Substitutions in an antibody Fv modelled against a snake SH3 domain-binding glutamic acid-rich-like protein

The target, an SH3 domain-binding glutamic acid-rich-like protein from snakes, has the sequence: MVIKVFVATSSGSTAIKKKQQEVVGFLEANKIDFKEMDIACDEDNRKWMRENVPGEKKPQNGIPLPPQIFNEEQYCGDFDSFFCAKEENYIYSFLGLAPPPGSMV

The starting antibody Fv has these heavy-chain (HC) and light-chain (LC) variable domains: VH: QVQLQQSGPELVRPGVSVKISCKGSGYKFKNYIMHWVKQSHAESLEWIGVIYPNSGKTNYNQKFKDKATMTVDISSSTAYLELARLTSEDSAIYYCARQITPTTPLDYWGQGTLVTVSS VL: DIVMTQTPKFLLVSAGDKVTITCKASQSIGKRLTWYQQKPGQSPKLLIYYAKKRHTGVPDRFTGSGYGTDFTFTISTVQAEDLAVYFCQQLAAEPLTFGGGTKVEIK

In silico complex, binder last:
């Protein structure tokens, strides 16, 4: 199972860059296999992301902002969802992964 | 409007199999998660399992692993629950229920499918 | 498996009464607790999630509270249409598990 993080590698927004780095940094620190899916220069990735984020999780203008997190094709959430899951200790459930040994919740 | 429409009641003999359908409409079926739940009586709900339509991946409650098979047909926006080698203990109402992400609640439920196993 | 113990099993109340239902998890589930309502002849409907958040369109007489293992669901002023079985469900670990239900009847 491979986590996919949709990111804008050439984003001009400091806020977006910081959010993307926090997600990627967490995955790296916890040795979670993942791929970065660029949406800035890759139209196929951008289109796929827009089509596969559930409607209830899109902003009113219909264009989800990076980072967007998937487990393979299954939507996990955006940065705010990721942050809440991390702070409340259910991040592996959020990612659709088994918890590490010795962590049951 | 989000709607989960299940197939009609089934009256079957012990030992046969039954396949229940659940058609999702009003949303992009493959982007949402589907669960199956058994209700044996008014105060007994049991989780059967979950299927991810985008991949066909399943996770079953161990209690139902040898009883239930969940599948999907993306082109018809339909989830299926097959119950094998039915006994009277399988008589129940079976629900499909939608989930947006793995950490959110079951927000829409089908109307239920009554399965009655008679001798 | 996380066992959800729901009490009471039955409540007979008058319209206007306060209803309190409790749900206890066999291990901590944080806030990952959901409440459903099932009216006679209907499928379950989502009322409360994440222990205290009301689902869209749910009247504010329905409230939830709790964290960890002990959770409470309250109907502040019960109405005739609230006749139902109420279930808690944990979303912290698979298999997902439900409480045994509370049947609320109105005199």
């Amino acid at each position: 199972m491979v986590i996919k993080v949709f990111v804008a590698t050439s984003s001009g927004s400091t806020a977006i860059k910081k959010k993307q780095q926090e997600v990627v940094g967490f995955l790296e620190a916890n040795k979670i296999d993942f791929k970065e899916m660029d949406i800035a220069c890759d139209e196929d990735n951008r289109k796929w992301m827009r089509e596969n984020v559930p409607g209830e999780k899109k902003p009113q203008n219909g264009i989800p902002l990076p980072p967007q997190i998937f487990n393979e094709e299954q939507y996990c959430g955006d940065f705010d969802s990721f942050f809440c899951a991390k702070e409340e200790n259910y991040i592996y459930s959020f990612l659709g992964l088994a918890p590490p040994p010795g962590s049951m919740v | 409007q989000v709607q989960l429409q299940q197939s009609g009641p089934e009256l079957v003999r012990p030992g046969v199999s039954v396949k229940i359908s659940c058609k999702g409409s009003g949303y992009k079926f493959k982007n949402y998660i589907m669960h199956w739940v058994k209700q044996s009586h008014a105060e007994s709900l049991e989780w059967i399992g979950v299927i991810y339509p985008n991949s066909g991946k399943t996770n079953y409650n161990q209690k139902f692993k040898d009883k239930a098979t969940m599948t999907v047909d993306i082109s018809s926006s339909t989830a299926y629950l097959e119950l094998a080698r039915l006994t009277s203990e399988d008589s129940a109402i079976y629900y499909c229920a939608r989930q947006i992400t793995p950490t959110t609640p079951l927000d829409y439920w089908g109307q239920g499918t009554l399965v009655t196993v008679s001798s | 498996d996380i066992v959800m113990t729901q009490t009471p099993k039955f409540l007979l109340v008058s319209a206007g009464d306060k209803v309190t239902i409790t749900c206890k998890a066999s291990q901590s589930i944080g806030k990952r607790l959901t409440w459903y309502q099932q009216k006679p002849g209907q499928s379950p409907k989502l009322l409360i999630y994440y222990a205290k958040k009301r689902h869209t369109g749910v009247p504010d007489r329905f409230t939830g509270s709790g964290y960890g293992t002990d959770f409470t669901f309250t109907i502040s002023t019960v109405q005739a249409e609230d006749l139902a079985v109420y279930f808690c469900q944990q979303l912290a670990a698979e298999p997902l598990t439900f409480g045994g239900g509370t049947k609320v009847e109105i005199k």

Residues are numbered sequentially along each chain, not by an antibody scheme; those without an HC or LC label belong to the target. In the starting complex, the HC loops contact Glu51 to Lys57, Glu73 to Tyr75, and the helical residues Tyr90 and Ser93, while the LC reaches Glu88 and Tyr90. All structures and effects on binding are computed, not measured. Each variant is made from the best design so far and compared with it.

HC Asn31Leu replaces a CDR-H1 residue that lies against Asn52 and hydrogen-bonds to the Glu51 backbone. The predicted consequence for complex formation is a gain, and this variant becomes the best design so far. The leucine keeps the Asn52 contact without the hydrogen bond, and HC Asn54 loses its bond to the Glu73 backbone. These contacts do not explain the gain, although leucine may be cheaper to shield from water than an amide.

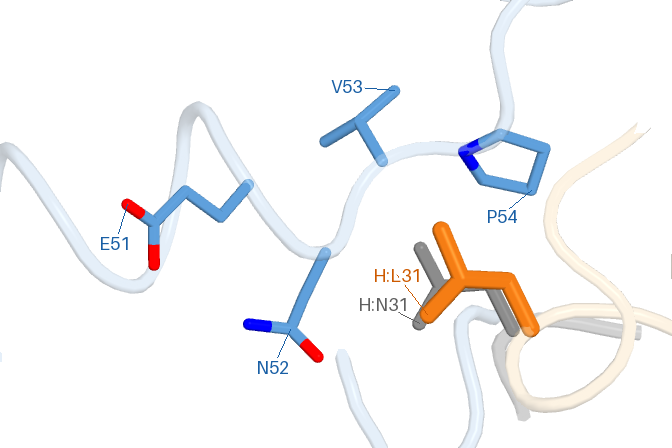
HC Asn31Leu beside Glu51, Asn52, Val53 and Pro54, with the old side chain in gray, the new one in orange and target residues in blue. In every panel, a dashed line is a polar contact in that particular model; a bond that most other predictions lack is treated as absent in the text.

HC Ile33Phe alters a CDR-H1 side chain that rests on Gln74. For this variant, the predicted affinity declines sharply, and the isoleucine stays. The complex cannot be modelled reliably, so the reason is uncertain; a rigid ring may be too bulky here.

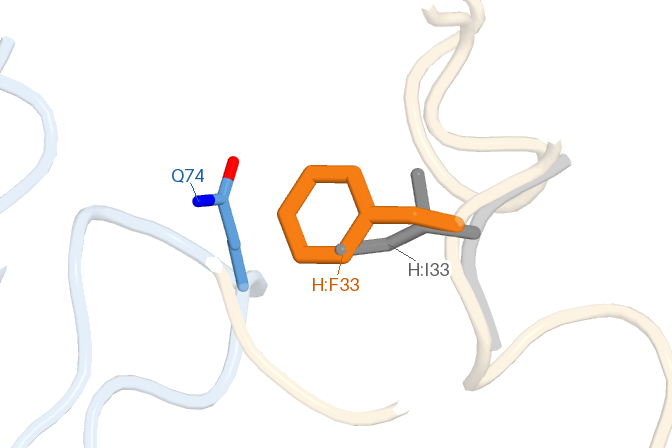
HC Ile33Phe near Gln74.

HC Pro102Tyr changes a CDR-H3 residue that only grazes Gln74 and Tyr75. For modelled binding, it is highly beneficial and is carried forward. The tyrosine contacts Asn71, Gln74, Cys76, Leu95 and Gly96, while the HC Leu31 backbone gains a hydrogen bond to Gln74 and HC Lys28 bonds to the Glu51 backbone. The ring probably fills a space between the target's strands and the end of a helix that proline leaves vacant.

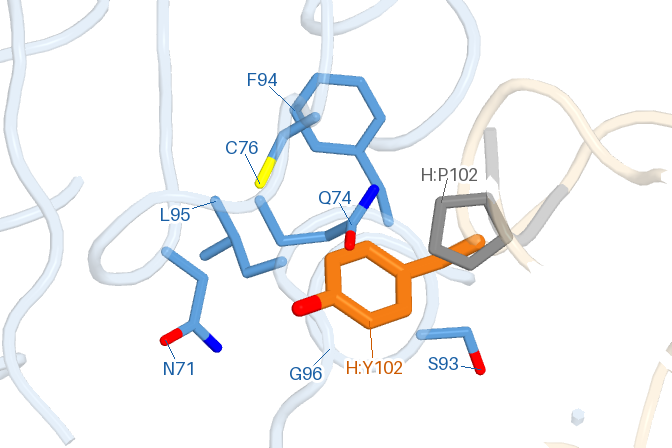
HC Pro102Tyr among Asn71, Gln74, Cys76, Leu95 and Gly96.

HC Tyr52Arg replaces a CDR-H2 ring that lies against Gln74. It is expected to weaken binding and is dropped. The arginine hardly reaches Gln74, suggesting that a flexible, charged chain covers this neutral residue less well than a flat ring.

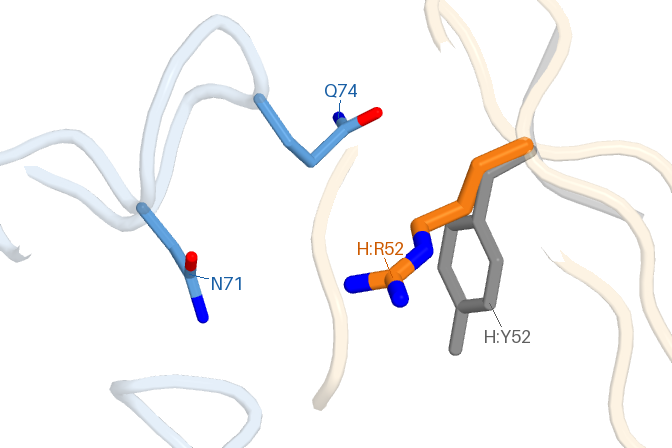
HC Tyr52Arg near Asn71 and Gln74.

HC Ile100Leu exchanges isomers at a CDR-H3 position in contact with Pro54, Glu56 and Lys57. The computed result is a large loss of binding, so the isoleucine is retained. Leucine touches Pro54 and Lys57 but not Glu56, and the hydrogen bonds from HC Tyr32 to Gly55 and from HC Leu31 to Gln74 disappear. Moving the branch point apparently spoils a close fit and disturbs CDR-H1.

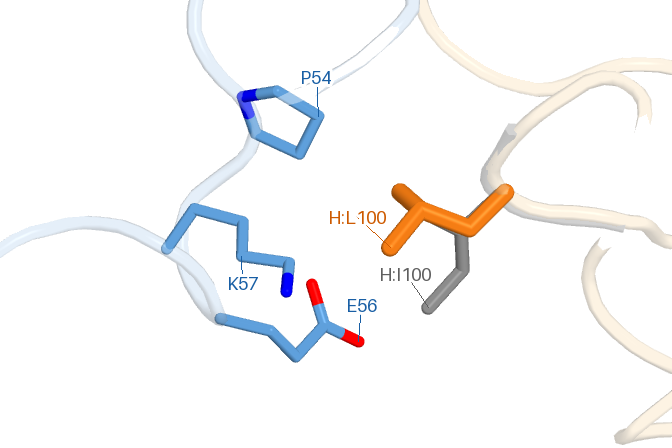
HC Ile100Leu beside Pro54, Glu56 and Lys57.

LC Ser28Leu enlarges a CDR-L1 residue in marginal contact with Val105. The predicted affinity holds about steady, and the substitution is not adopted. The leucine only brushes Met104 and Val105 at the target's C terminus, probably burying too little surface to matter.

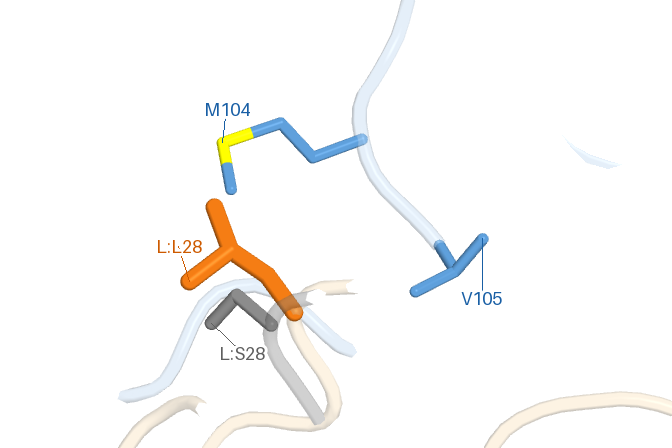
LC Ser28Leu near Met104 and Val105.

HC Tyr32Lys replaces a CDR-H1 residue that packs against Pro54 and Glu56 and hydrogen-bonds to both Glu56 and the Gly55 backbone. For predicted binding, it is strongly detrimental, and the tyrosine stays. Lysine keeps the Pro54 contact and forms a salt bridge with Glu56, but the Gly55 bond is gone, as are the contacts of HC Leu31 and HC Tyr52 with Gln74. An ion pair seems a poor exchange for the tyrosine's combined packing and hydrogen bonding.

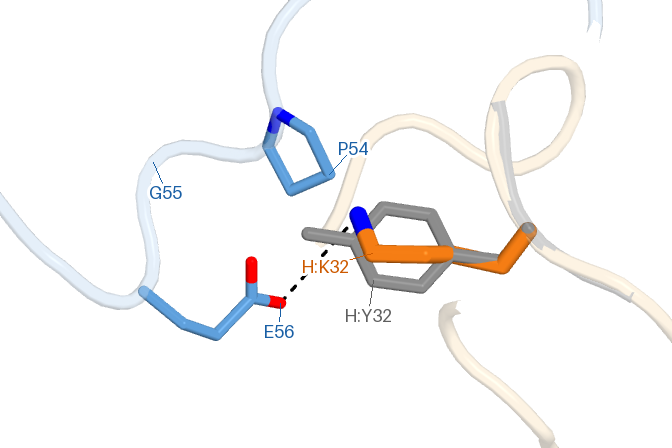
HC Tyr32Lys beside Pro54, Gly55 and Glu56.

HC Tyr102Leu puts an aliphatic side chain in place of the ring that contacts Asn71, Gln74, Cys76, Leu95 and Gly96. It is expected to weaken binding greatly and is discarded. The leucine merely skims Ser93 and Gly96, while HC Thr103 loses Ser93 and HC Leu31 loses its Gln74 bond. Hydrophobicity without the tyrosine's reach appears insufficient.

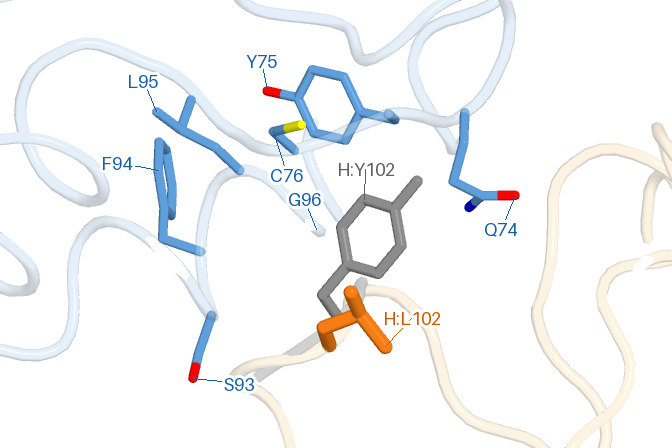
HC Tyr102Leu with Gln74, Cys76, Ser93, Leu95 and Gly96.

HC Ile100Ala shortens the side chain that rests on Pro54, Glu56 and Lys57. The modelled effect on complex formation is a loss, and the variant is set aside. Alanine makes only glancing contact with Pro54, Lys57, Gln74 and Tyr75, and the HC Leu31 bond to Gln74 is absent. The penalty is smaller than with leucine, perhaps because a gap is less disruptive than misplaced bulk.

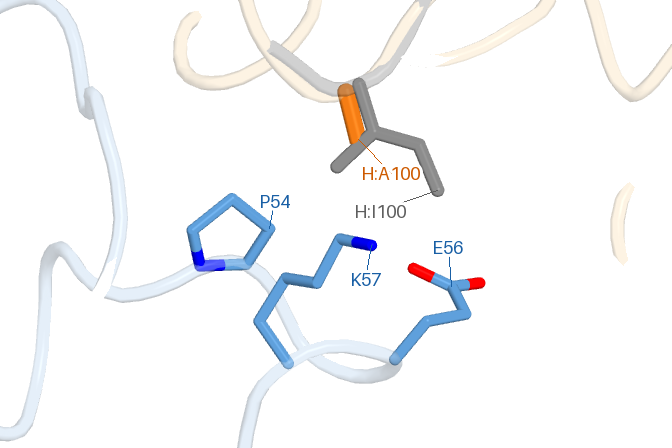
HC Ile100Ala beside Pro54, Glu56 and Lys57.

HC Tyr32Phe removes the hydroxyl from the residue that packs on Pro54 and Glu56 and bonds to Gly55 and Glu56. The computed affinity falls steeply, so the tyrosine is kept. The ring still packs as before, but both hydrogen bonds vanish, and HC Tyr52 and HC Asn54 lose their packing on Gln74 and Glu73, respectively. The hydroxyl thus appears to be a key anchor.

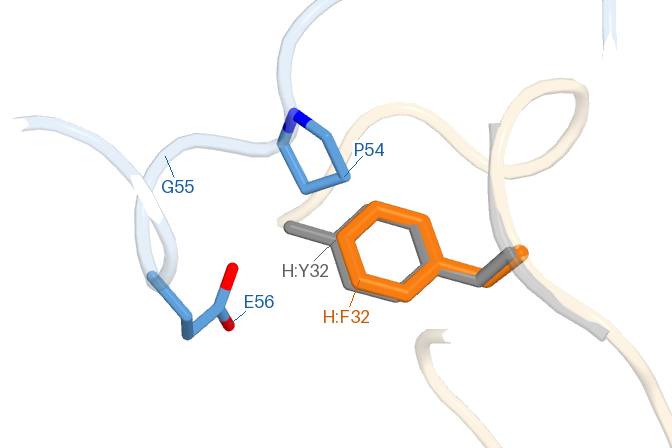
HC Tyr32Phe beside Pro54, Gly55 and Glu56.

HC Tyr32Arg places a guanidinium group at the same position on the Pro54 to Glu56 segment. In the prediction, it is very harmful to binding and is not retained. Like lysine, arginine touches Pro54 and pairs with Glu56 but misses the Gly55 backbone. The HC Ile100 backbone gains a bond to Gln74, yet HC Leu31, HC Tyr52 and HC Asn54 each lose an interaction with it. Again, charge does not seem to replace the tyrosine's geometry.

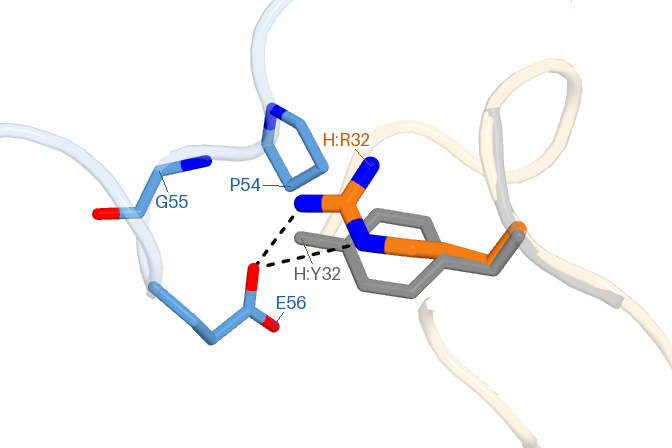
HC Tyr32Arg beside Pro54, Gly55 and Glu56.

HC Thr104Arg alters a CDR-H3 residue that lightly touches Lys57. It is expected to weaken binding severely, and the threonine stays. The arginine brings a positive charge close to Lys57, and hydrogen bonds from HC Leu31 to Gln74 and from the framework residue LC Tyr67 to Glu88 are lost. Electrostatic repulsion is a likely cause.

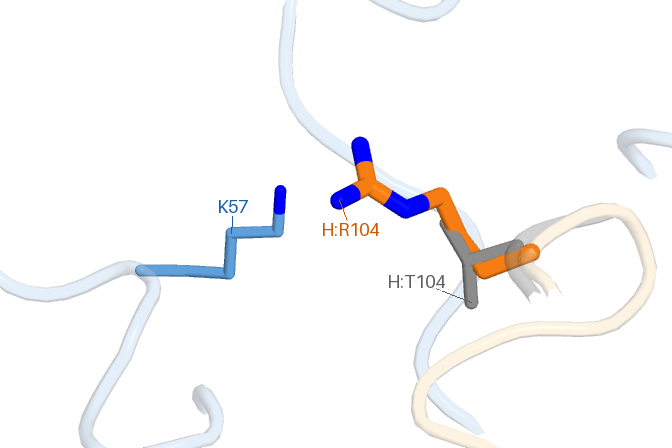
HC Thr104Arg near Lys57.

HC Thr103Met lengthens a CDR-H3 residue seated against Tyr90, Ser93 and Phe94. The predicted consequence for binding is a large loss, and the variant is dropped. Methionine keeps only the Ser93 contact. HC Thr101 gains hydrogen bonds to the Tyr75 and Cys76 backbone, while HC Leu31 loses its bond to Gln74. The compact threonine probably fits the two aromatic residues better than a long, flexible chain.

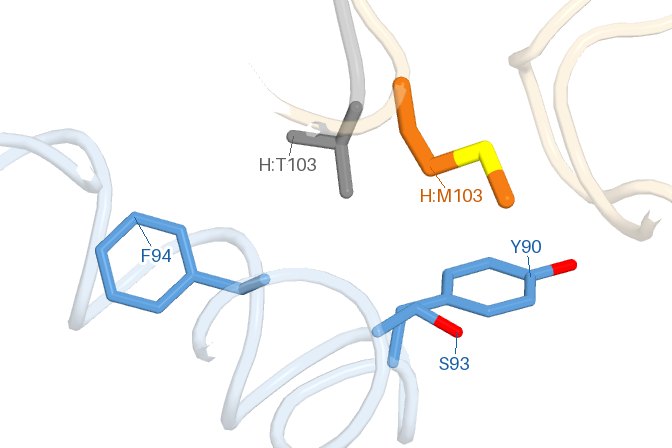
HC Thr103Met beside Tyr90, Ser93 and Phe94.

LC Ser28Met replaces the serine that just reaches Val105. For this variant, the modelled affinity is essentially unchanged, and the serine remains. Methionine does pack against Met104, but contact with a possibly mobile chain end seems to add little, as with leucine.

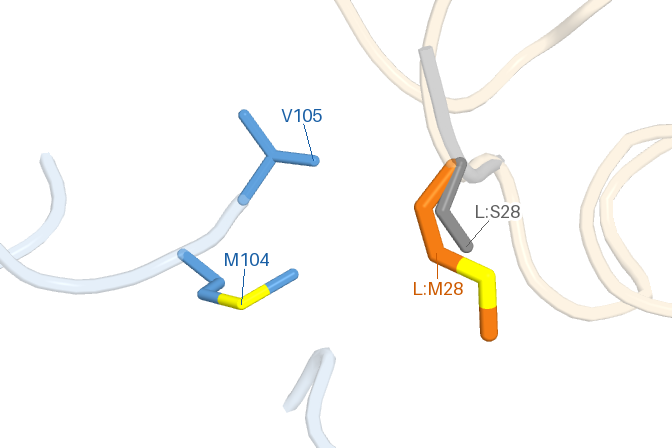
LC Ser28Met near Met104 and Val105.

LC Ala92Val enlarges a CDR-L3 residue that grazes Ser93 and Val105. For predicted binding, it is about neutral and is not carried forward. Valine makes firmer contact with Val105, again suggesting that the target's C terminus contributes little.

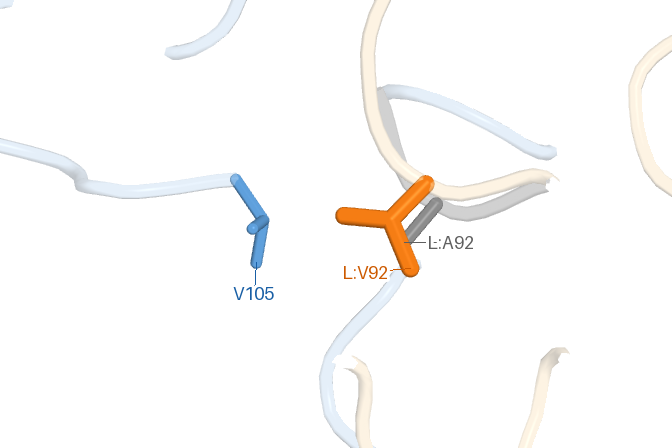
LC Ala92Val near Val105.

HC Tyr102Ala removes the ring that spans Asn71, Gln74, Cys76, Leu95 and Gly96. It is expected to weaken binding greatly, so the tyrosine stays. Alanine scarcely touches Ser93, and HC Thr103 loses its contact with that residue. Like proline and leucine, alanine appears unable to fill this space.

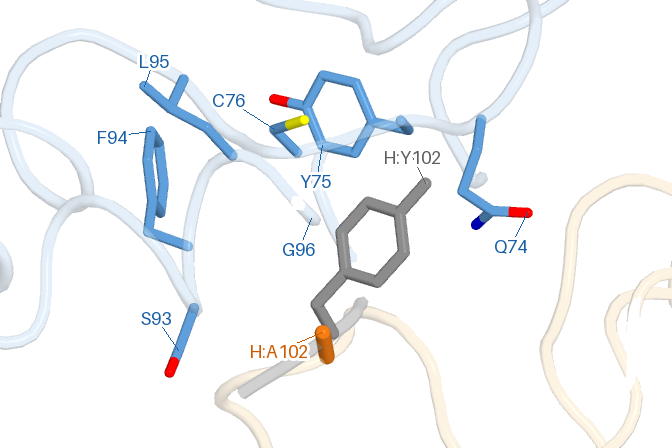
HC Tyr102Ala with Gln74, Cys76, Ser93, Leu95 and Gly96.

HC Tyr32His substitutes a smaller polar ring for the tyrosine that engages Pro54, Gly55 and Glu56. The computed outcome is a large loss of binding, and the variant is discarded. No dependable model of the complex emerges, although histidine may be too short to reproduce the hydroxyl's bonds.

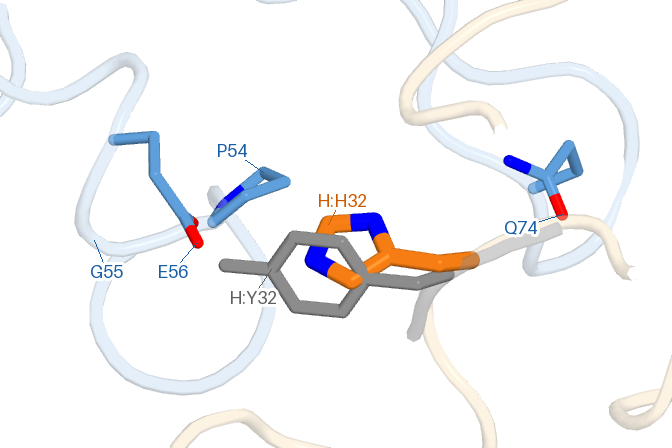
HC Tyr32His near Pro54, Gly55, Glu56 and Gln74.

The best design overall is HC Asn31Leu/Pro102Tyr with an unchanged LC. It has a confidently modelled interface and is predicted to bind far better than the starting Fv, with HC Pro102Tyr providing the larger step.

Its sequence is: VH: QVQLQQSGPELVRPGVSVKISCKGSGYKFKLYIMHWVKQSHAESLEWIGVIYPNSGKTNYNQKFKDKATMTVDISSSTAYLELARLTSEDSAIYYCARQITYTTPLDYWGQGTLVTVSS VL: DIVMTQTPKFLLVSAGDKVTITCKASQSIGKRLTWYQQKPGQSPKLLIYYAKKRHTGVPDRFTGSGYGTDFTFTISTVQAEDLAVYFCQQLAAEPLTFGGGTKVEIK

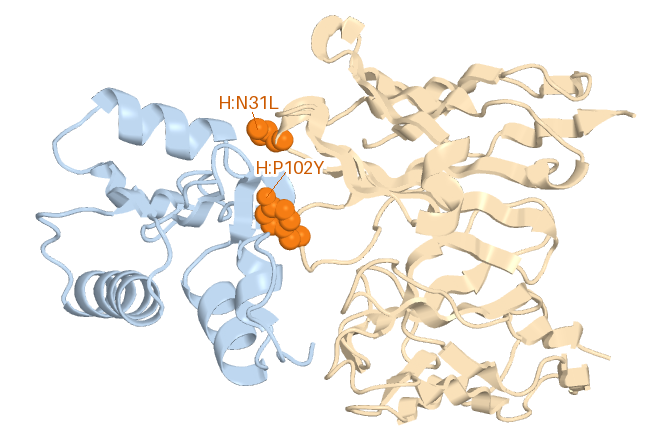
The final complex, with the target in pale blue, the Fv in pale orange and the side chains that differ from the start as orange spheres.

Against this target, the predictions favor an interface carried by the HC. They call for tyrosine at HC 102, long enough to bridge Asn71, Gln74, Cys76, Leu95 and Gly96, and tyrosine at HC 32, with its ring on Pro54 and its hydroxyl bonding to Gly55 and Glu56. Compact, beta-branched side chains are favored at HC 100 (isoleucine, against Pro54, Glu56 and Lys57) and HC 103 (threonine, against Tyr90, Ser93 and Phe94). Leucine is preferred at HC 31 beside Asn52, and HC Ile33 and HC Tyr52 are best kept over Gln74.

The predictions disfavor smaller residues at HC 102, loss of the HC 32 hydroxyl even in exchange for a salt bridge, phenylalanine at HC 33, arginine at HC 52 and a positive charge at HC 104 next to Lys57. Extra hydrophobic contact between the LC and Met104 or Val105 is tolerated but brings no predicted benefit.